# An antibody Fv against an AraC effector-binding domain

The target, an AraC effector-binding domain-containing protein from Bacilli: MELTIISSVRTNNFNDDRLMEKIAGLWKEASSHLNQNQIIYGVYHNYESDYKGDYTLSIAIEDSQGNPSLKIPKNGNYEIVHVDTTDEQGVVHTWKKIWESEDSRTLTRAYTYDFEKYYPNGDIEIYIAIEH

The starting Fv, heavy and light chains: VH: QVQLKESGPGLVAPSQSLSITCTVSGFSLTSNGVSWIRQPPGKGLEWLGVIFSDGEKDYNSAFLSRLSISKDNSKSQVFLKMNSLQTDDTAIYYCVRLKGTVYDVWGAGTTVTVSS VL: DVLMTQTPLSLPVSLGDQASISCRSSQSVPELVPGILLEWYLQKPGQSPQLLIYKASNRASGVPDRFSGSGSGTDFTLKINRVEAEDLGLYYCFQIGLGTNTFGGGTKLEIK

The two are predicted to dock like this:
Amino acid sequence: MELTIISSVRTNNFNDDRLMEKIAGLWKEASSHLNQNQIIYGVYHNYESDYKGDYTLSIAIEDSQGNPSLKIPKNGNYEIVHVDTTDEQGVVHTWKKIWESEDSRTLTRAYTYDFEKYYPNGDIEIYIAIEH
Amino acid sequence: QVQLKESGPGLVAPSQSLSITCTVSGFSLTSNGVSWIRQPPGKGLEWLGVIFSDGEKDYNSAFLSRLSISKDNSKSQVFLKMNSLQTDDTAIYYCVRLKGTVYDVWGAGTTVTVSS
Amino acid sequence: DVLMTQTPLSLPVSLGDQASISCRSSQSVPELVPGILLEWYLQKPGQSPQLLIYKASNRASGVPDRFSGSGSGTDFTLKINRVEAEDLGLYYCFQIGLGTNTFGGGTKLEIK
């Protein structure tokens, strides 16, 4: 899967006092380059370690120019989780459940590429890279 | 241990400027942010602003025109400056550590009285 | 701007009672992946505020387990299972948001 990065930020969910501002700024920067007719990707990558470490979050779209900024393996193993979009905090609550599954060892993550997939119809899916 | 200590002028005349210093120990100003919060007499707490570990700042919009926050990382000091004081700026002024997303440790506060 | 409405303003109790303090925001409190950005503080007489609860439900270090926080979205509650004399004082909720951080108006926990 070949994507073009629109905006990126490097942060940490536990140790970055700029976390909220960085996430909001990331989406604000991206919004000036997005339209309603395309799938939007929130890509988590360049993990320092597990979910407690530093990571890069990139807002991206499908590459149309033959010069992608990201190449995500199509043949990877993913756990796909559908987000409850009637919940204002659905994405965050979904990630919380993913981390709980990881902590209880019912989910073993690969920490390669994980992504949120935002559809034009409002549906949201989260793809979690897993180990066999 | 983590400590924050405010030092201010005590009494300030109306229309003058307030300067308060927060001296921190037990953590680095390059790792954590510091926020300013005040408490007018008999009233609740009011968030004034924050200076982040990277030196970026955010202010309560009600104070944006007359408030500035700065720091000296090497001296472990954070500074509050507020211009155009009025009597309703009388309060206890606190500095507070921001560790990640948590406001976790408060200074003892310094009382500032604005009176002629 | 986000308004935090805290009730009751005064809560008279007898020692050993259960106490419950409500905090309601005019907008959903942001929830980041490490938790909900809502904190509870106790200010004992003559002291600065001290952190009781962070991320809506986590007790700060040294806080007794008789304190508990709950809630999400716009409605949050602090409960004290059996009030002790050392629990008396002013309680504040605090939300951390984009562009504004806002305290509730406070609740005075006092003896009947």
């Amino acid at each position: 899967m070949e994507l073009t990065i629109i905006s990126s930020v490097r942060t940490n969910n536990f140790n970055d006092d700029r976390l909220m501002e960085k996430i909001a700024g990331l989406w604000k920067e991206a919004s000036s380059h997005l339209n309603q007719n395309q799938i939007i990707y929130g890509v988590y990558h360049n993990y320092e370690s597990d979910y407690k470490g530093d990571y890069t979050l990139s807002i991206a779209i499908e590459d149309s120019q033959g010069n992608p900024s990201l190449k995500i393996p199509k043949n990877g193993n993913y756990e796909i989780v559908h987000v409850d979009t009637t919940d204002e905090q659905g994405v965050v609550h979904t990630w919380k459940k993913i981390w709980e599954s990881e902590d209880s060892r019912t989910l073993t993550r690969a920490y390669t590429y994980d992504f949120e997939k935002y559809y034009p119809n409002g549906d949201i899916e989260i793809y979690i890279a897993i180990e066999h | 241990q983590v400590q924050l200590k405010e030092s201010g002028p005590g009494l300030v005349a109306p229309s003058q400027s307030l300067s308060i210093t927060c001296t921190v120990s037990g953590f680095s100003l390059t790792s954590n942010g510091v926020s300013w919060i005040r408490q007018p007499p008999g009233k609740g707490l009011e968030w004034l602003g924050v200076i982040f570990s990277d030196g970026e700042k955010d202010y309560n919009s009600a104070f944006l025109s007359r408030l500035s926050i700065s720091k000296d990382n090497s001296k472990s000091q954070v500074f509050l400056k507020m211009n155009s004081l009025q009597t309703d700026d009388t309060a206890i002024y606190y500095c507070v550590r921001l560790k990640g997303t948590v406001y976790d440790v408060w200074g003892a506060g310094t009382t500032v009285t604005v009176s002629s | 701007d986000v308004l935090m409405t805290q009730t009751p303003l005064s809560l008279p109790v007898s020692l050993g009672d259960q106490a419950s303090i409500s905090c309601r925001s005019s907008q959903s409190v942001p929830e980041l992946v490490p938790g909900i950005l809502l904190e509870w503080y106790l200010q004992k007489p003559g002291q600065s505020p001290q952190l009781l609860i962070y991320k809506a439900s986590n007790r700060a270090s040294g806080v007794p387990d008789r304190f508990s926080g709950s809630g999400s979205g716009t409605d949050f509650t602090l409960k004290i299972n059996r009030v002790e004399a050392e629990d008396l004082g002013l309680y504040y909720c605090f939300q951390i948001g984009l562009g504004t951080n806002t305290f509730g108006g406070g609740t005075k926990l006092e003896i009947k």

The site includes a target loop at N13 to R18, the helix that follows it with L19, M20, E21 and A24, and a second stretch running from loop residue Q89 into helical V92, H93, W95, K96 and W99. The heavy chain mainly faces D17, R18 and E21, while the light chain covers M20 and the second stretch.

All structures here are predictions, and every outcome is computed from them rather than measured. Numbering is sequential along each chain and follows no antibody scheme. Each step is compared with the baseline, the best design up to that point.

## Contacts with target R18, M20 and D17

Step 1 is heavy D54L. In CDR-H2, D54 lies against target R18 and forms a salt bridge with it. The variant underperforms in silico by a wide margin, and no reliable pose emerges. Leucine is roughly the size of aspartate but has no charge, so the loss of the ion pair is the likely cause.

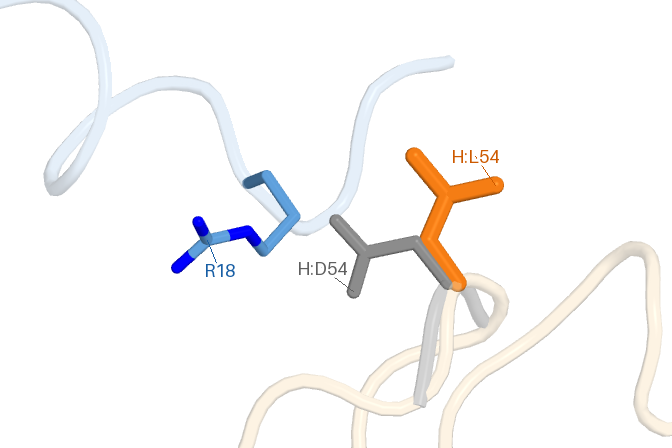
Heavy D54L near target R18, laid onto the baseline pose, with the old side chain gray, the new one orange and target residues blue. Each close-up shows one of several predicted models, with close polar atoms joined by dashes; some don't hold up in repeat predictions, and the text doesn't count them.

Step 2, light L37F, enlarges a CDR-L1 residue that rests on target M20. The modelled interface is essentially unchanged, and the baseline keeps leucine. Phenylalanine meets M20 too, which suggests that the flexible methionine accepts either an aliphatic or an aromatic neighbor here.

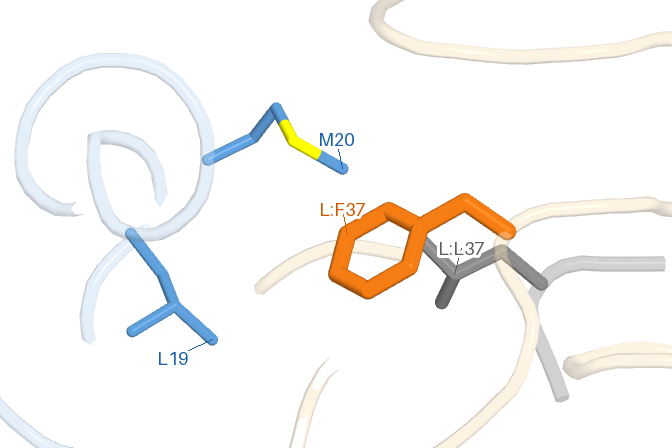
Light L37F with target L19 and M20.

Step 3 makes heavy L98Q in CDR-H3, where leucine sits against target D17. The calculation strongly disfavors it and cannot place the Fv with confidence. Glutamine could in principle donate a hydrogen bond to D17, so polarity alone is apparently not enough at this position.

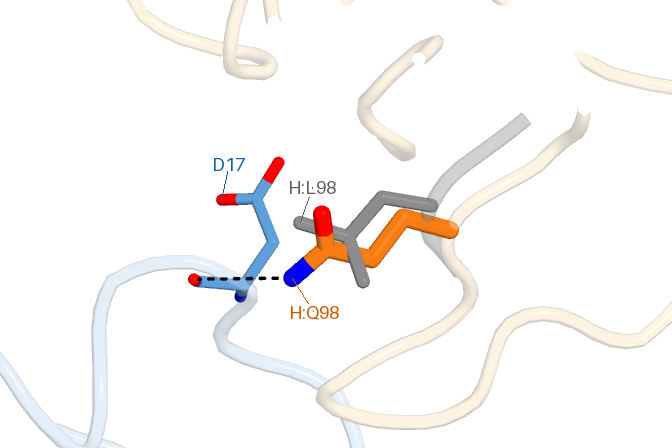
Heavy L98Q with target D17.

## Light CDR-L1 and heavy CDR-H2

Step 4 is light E31D. The glutamate lies along target Q89 and V92 and hydrogen-bonds to H93. The modelled interface deteriorates. Aspartate retains those contacts, but light V33 loses target W95 and light P34 loses target N13. Reaching the same partners with a shorter side chain probably pulls the rest of the loop out of position.

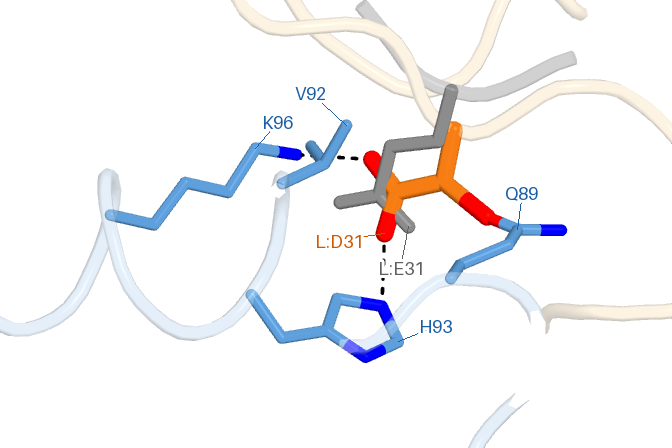
Light E31D with target Q89, V92, H93 and K96.

In step 5, heavy S53G removes a CDR-H2 side chain. The serine hydrogen-bonds to target D17 through both its backbone and its hydroxyl. This variant underperforms badly in silico, leaving the binding mode uncertain. Glycine lacks the hydroxyl and makes the loop more flexible, and either could undermine the hold on D17.

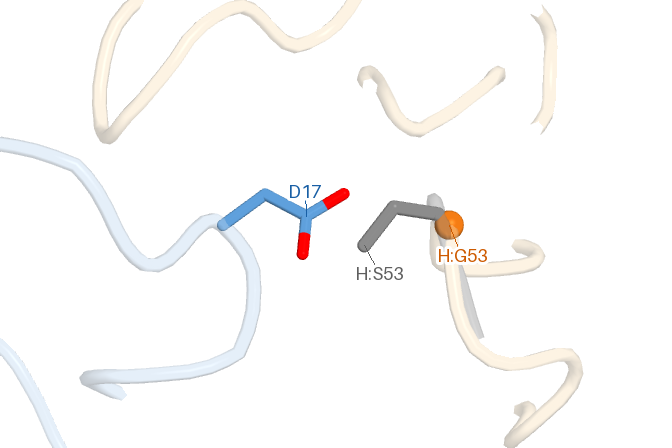
Heavy S53G with target D17.

Step 6 combines heavy S53R + D58R. S53 is the hydrogen-bond partner of target D17, and D58 sits close to the like-charged target E21. The pair is heavily disfavored by the calculation, with no dependable pose. Arginines facing acids look attractive on paper, but one may be too bulky for the place serine fills. Neither substitution can be blamed separately, although the glycine result also points to position 53 as sensitive.

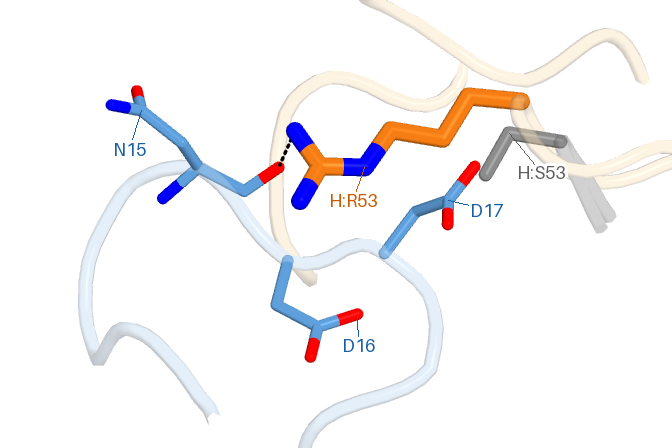
Heavy S53R with target N15, D16 and D17.

Step 7 is light L32I + P34K, both in CDR-L1. L32 contacts target L19 and M20, while P34 rests on target N13 and F14. The modelled interface deteriorates sharply, and the complex has no convincing arrangement. Isoleucine moves the branch toward the backbone, and lysine replaces a rigid ring with a flexible, charged chain. Either might disturb the loop's nonpolar fit.

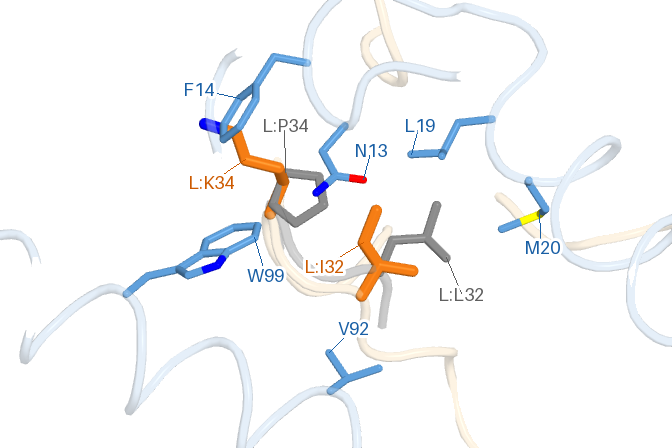
Light L32I + P34K laid onto the baseline pose, with target N13, F14, L19, M20, V92 and W99.

Step 8, heavy F52E, changes the CDR-H2 ring that spans target D17, R18 and E21. It underperforms severely in silico, and the prediction settles on no trustworthy pose. Glutamate might pair with R18, but it would also sit between two acids and give up a broad packing surface, which plausibly costs more.

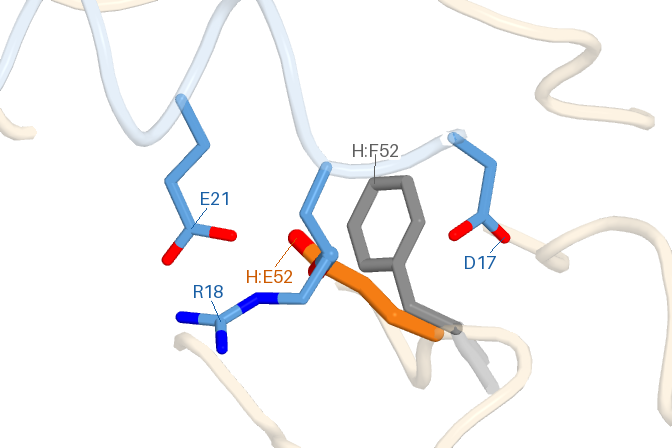
Heavy F52E with target D17, R18 and E21.

## Along the target helix at M20 and E21

Step 9 is light L98V in CDR-L3, where leucine contacts target M20 and A24. The variant outperforms the baseline in silico and takes its place. Valine keeps both partners, and the new contacts appear in CDR-L1: light V33 gains target V92 and K96, and light P34 gains target W99. A smaller nonpolar residue probably lets the light chain settle closer to the other helix.

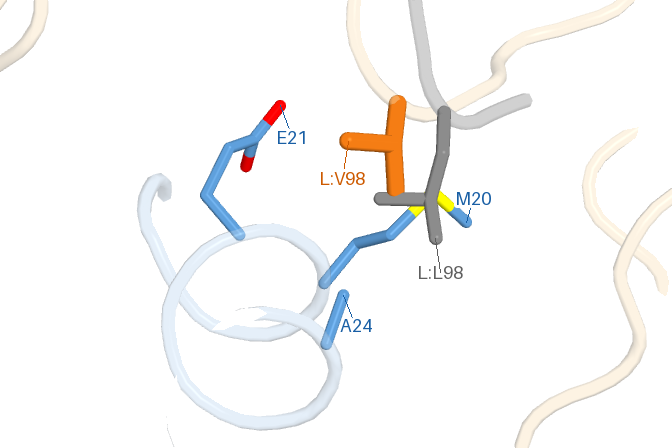
Light L98V with target M20, E21 and A24.

Step 10, heavy D58E, lengthens the acid that lies near target E21. The calculation shows no clear preference, so aspartate stays. Glutamate only grazes E21, and the close approach of like charges is gone. Since that brings no evident gain, the repulsion may be a minor cost.

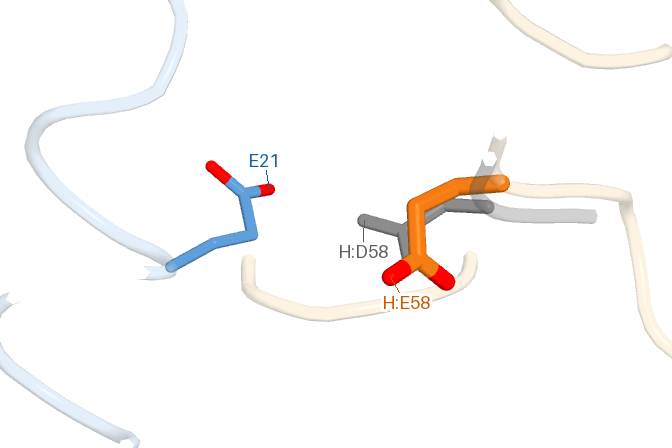
Heavy D58E with target E21.

## Around target R18 and L19

Step 11 pairs heavy D54P + light L32F. D54 supplies the salt bridge to target R18, and in this baseline L32 leans on target L19. The calculation strongly disfavors the combination and yields no credible pose. Proline removes the charge, as leucine did, and constrains the backbone, while phenylalanine may crowd L19. Their effects cannot be separated, though step 1 suggests that losing the aspartate could be enough.

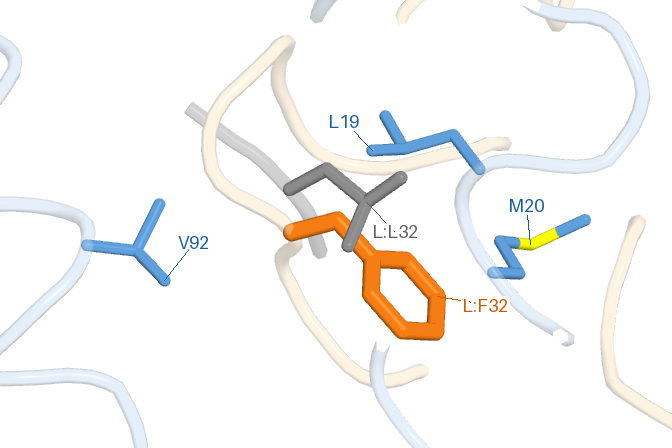
Light L32F with target L19, M20 and V92.

Step 12 is heavy E56D, shortening a CDR-H2 residue that lies against target R18. The modelled interface deteriorates markedly. Aspartate keeps the contact and even forms a salt bridge with R18, while light L32 gains target I23 and light I36 and S72 meet target Q89. However, heavy F52 loses target E21, and light E31 loses its hydrogen bond to target H93 and the salt bridge it makes with K96 in the baseline. The new ion pair seems to come at the price of shifting the whole Fv.

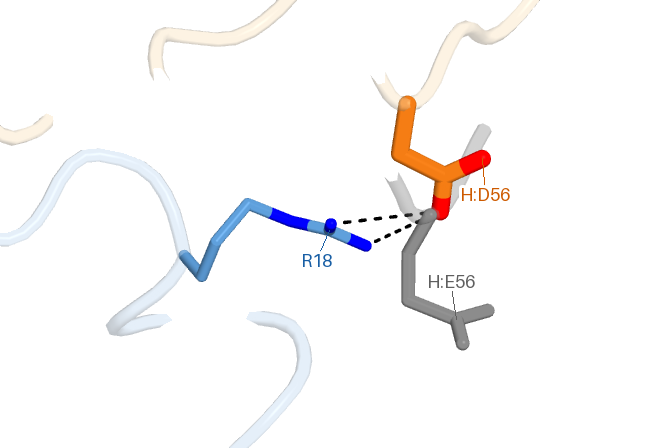
Heavy E56D with target R18.

## The CDR3 loops and their neighbors

Step 13, light V98H, returns to the residue facing target M20 and A24. It falls far short of the baseline in silico. Histidine makes no consistent contact with the target. Light P34 picks up target L19 but loses F14, and light V33 loses target V92 and K96. Taken with leucine and valine, this suggests that the position suits a compact nonpolar side chain better than a polar ring.

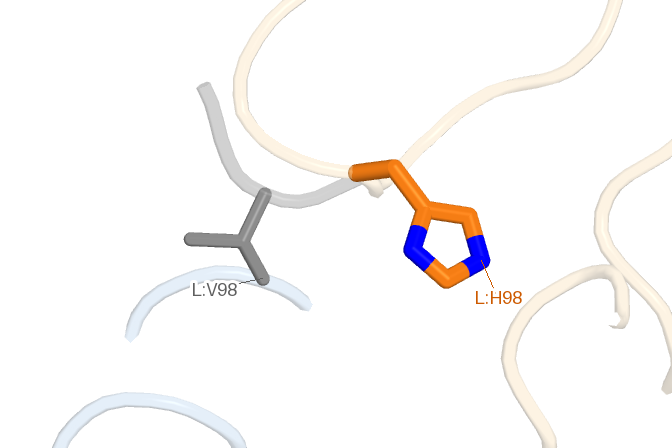
Light V98H, with the baseline binder laid onto the new pose.

Step 14 makes heavy G100R. This CDR-H3 glycine only brushes the target loop from F14 to D17. The substitution is strongly disfavored by the calculation, and the Fv's placement becomes uncertain. Target D16 and D17 offer complementary charge, but there may be no room for arginine, or CDR-H3 may need a backbone shape that glycine permits.

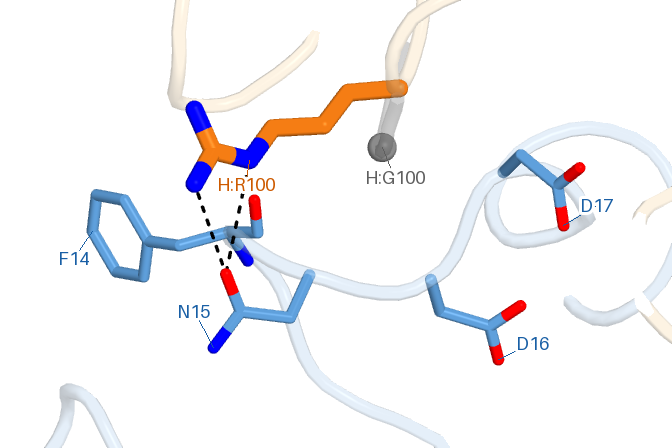
Heavy G100R with target F14, N15, D16 and D17.

Step 15 combines heavy L98K + light P30V. Heavy L98 rests on target D17, and light P30, in CDR-L1, on target M20. The modelled interface improves, and both substitutions enter the baseline. Lysine hydrogen-bonds to the backbone of D17, while valine preserves the contact with M20. Lysine is longer than the glutamine tried earlier and carries a positive charge, which may let it reach a carbonyl in this acidic loop. Valine may also relax CDR-L1, so the gain can only be assigned to the pair.

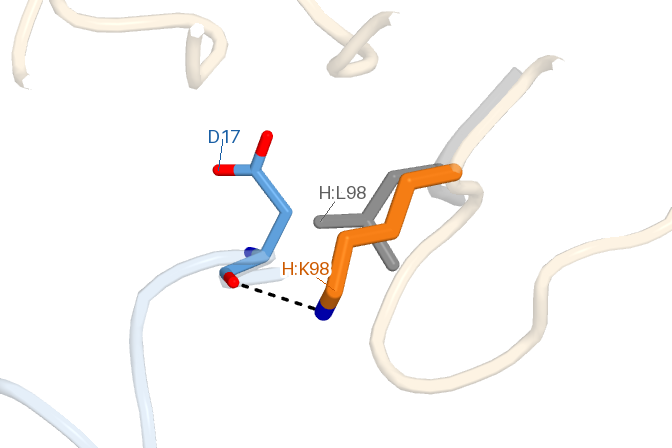
Heavy L98K with target D17.

Step 16 is light G97N, at a CDR-L3 glycine that skims target M20. The calculation favors it, and it becomes the baseline. Asparagine itself hardly engages M20 either. Its neighbor, light V98, gains target E21, while light P34 loses target W99. The contacts do not clearly explain the gain, though replacing glycine may steady the loop.

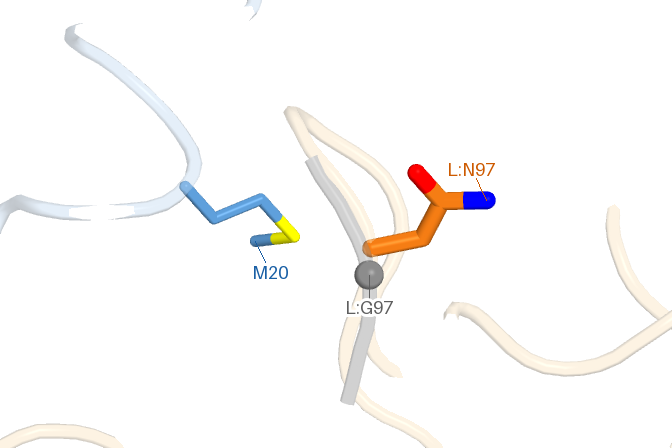
Light G97N with target M20.

Step 17, heavy F52H, puts a smaller, polar ring in place of the one covering target D17, R18 and E21. The variant underperforms substantially in silico and is not kept. Histidine hydrogen-bonds to D17 and still meets R18, and heavy K98 gains packing against D17, but position 52 no longer reaches E21. As with glutamate, polar chemistry appears to be a poor trade for phenylalanine's broad nonpolar face.

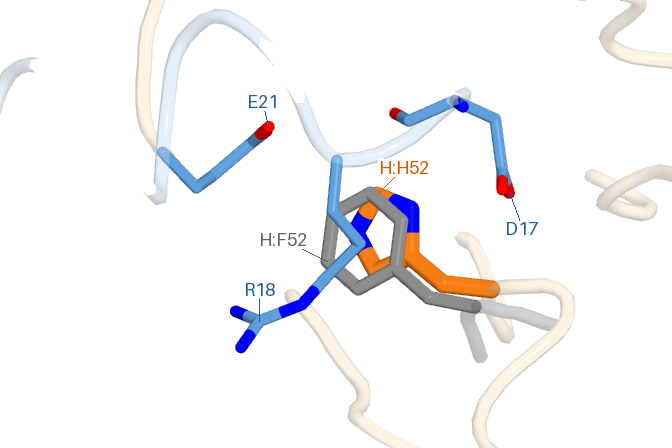
Heavy F52H with target D17, R18 and E21.

## The whole interface

The best design overall comes from step 16 and carries heavy L98K with light P30V + G97N + L98V. It far outperforms the starting Fv in silico, and its interface is predicted with confidence.

Its sequence: VH: QVQLKESGPGLVAPSQSLSITCTVSGFSLTSNGVSWIRQPPGKGLEWLGVIFSDGEKDYNSAFLSRLSISKDNSKSQVFLKMNSLQTDDTAIYYCVRKKGTVYDVWGAGTTVTVSS VL: DVLMTQTPLSLPVSLGDQASISCRSSQSVVELVPGILLEWYLQKPGQSPQLLIYKASNRASGVPDRFSGSGSGTDFTLKINRVEAEDLGLYYCFQINVGTNTFGGGTKLEIK

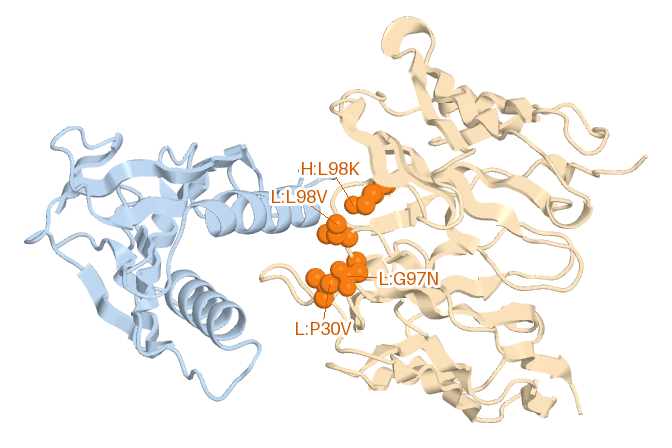
The final complex, with the target pale blue, the binder pale orange and side chains that differ from the start shown as orange spheres.

On the heavy side, the predictions favor a precise fit around target D17 and R18. D17 takes hydrogen bonds from the heavy G33 backbone and from the small hydroxyl residue S53, and its own backbone accepts one from heavy K98, which was tested only alongside light V30. R18 calls for an acid at heavy 54 and the longer glutamate at heavy 56, with phenylalanine at heavy 52 lying across D17, R18 and E21. Heavy 100 is best left as glycine, while heavy 58 accepts either acid.

On the light side, the predictions favor nonpolar cover for target L19 and M20, supplied by V30, L32, leucine or phenylalanine at 37, and a compact valine at 98, with asparagine preferred to glycine at 97. Light V33 sits against target V92, W95, K96 and W99, and light P34 against target N13 and F14. Light 31 needs glutamate's length to engage target H93 and K96, apparently without displacing the loop.

The calculations argue against stripping the charge from heavy 54 or the hydroxyl from heavy 53, shortening either contact glutamate, putting polar residues at heavy 52 or histidine at light 98, and forcing arginine against the target's acidic loop. A new hydrogen bond or salt bridge is not favored when it costs established contacts elsewhere.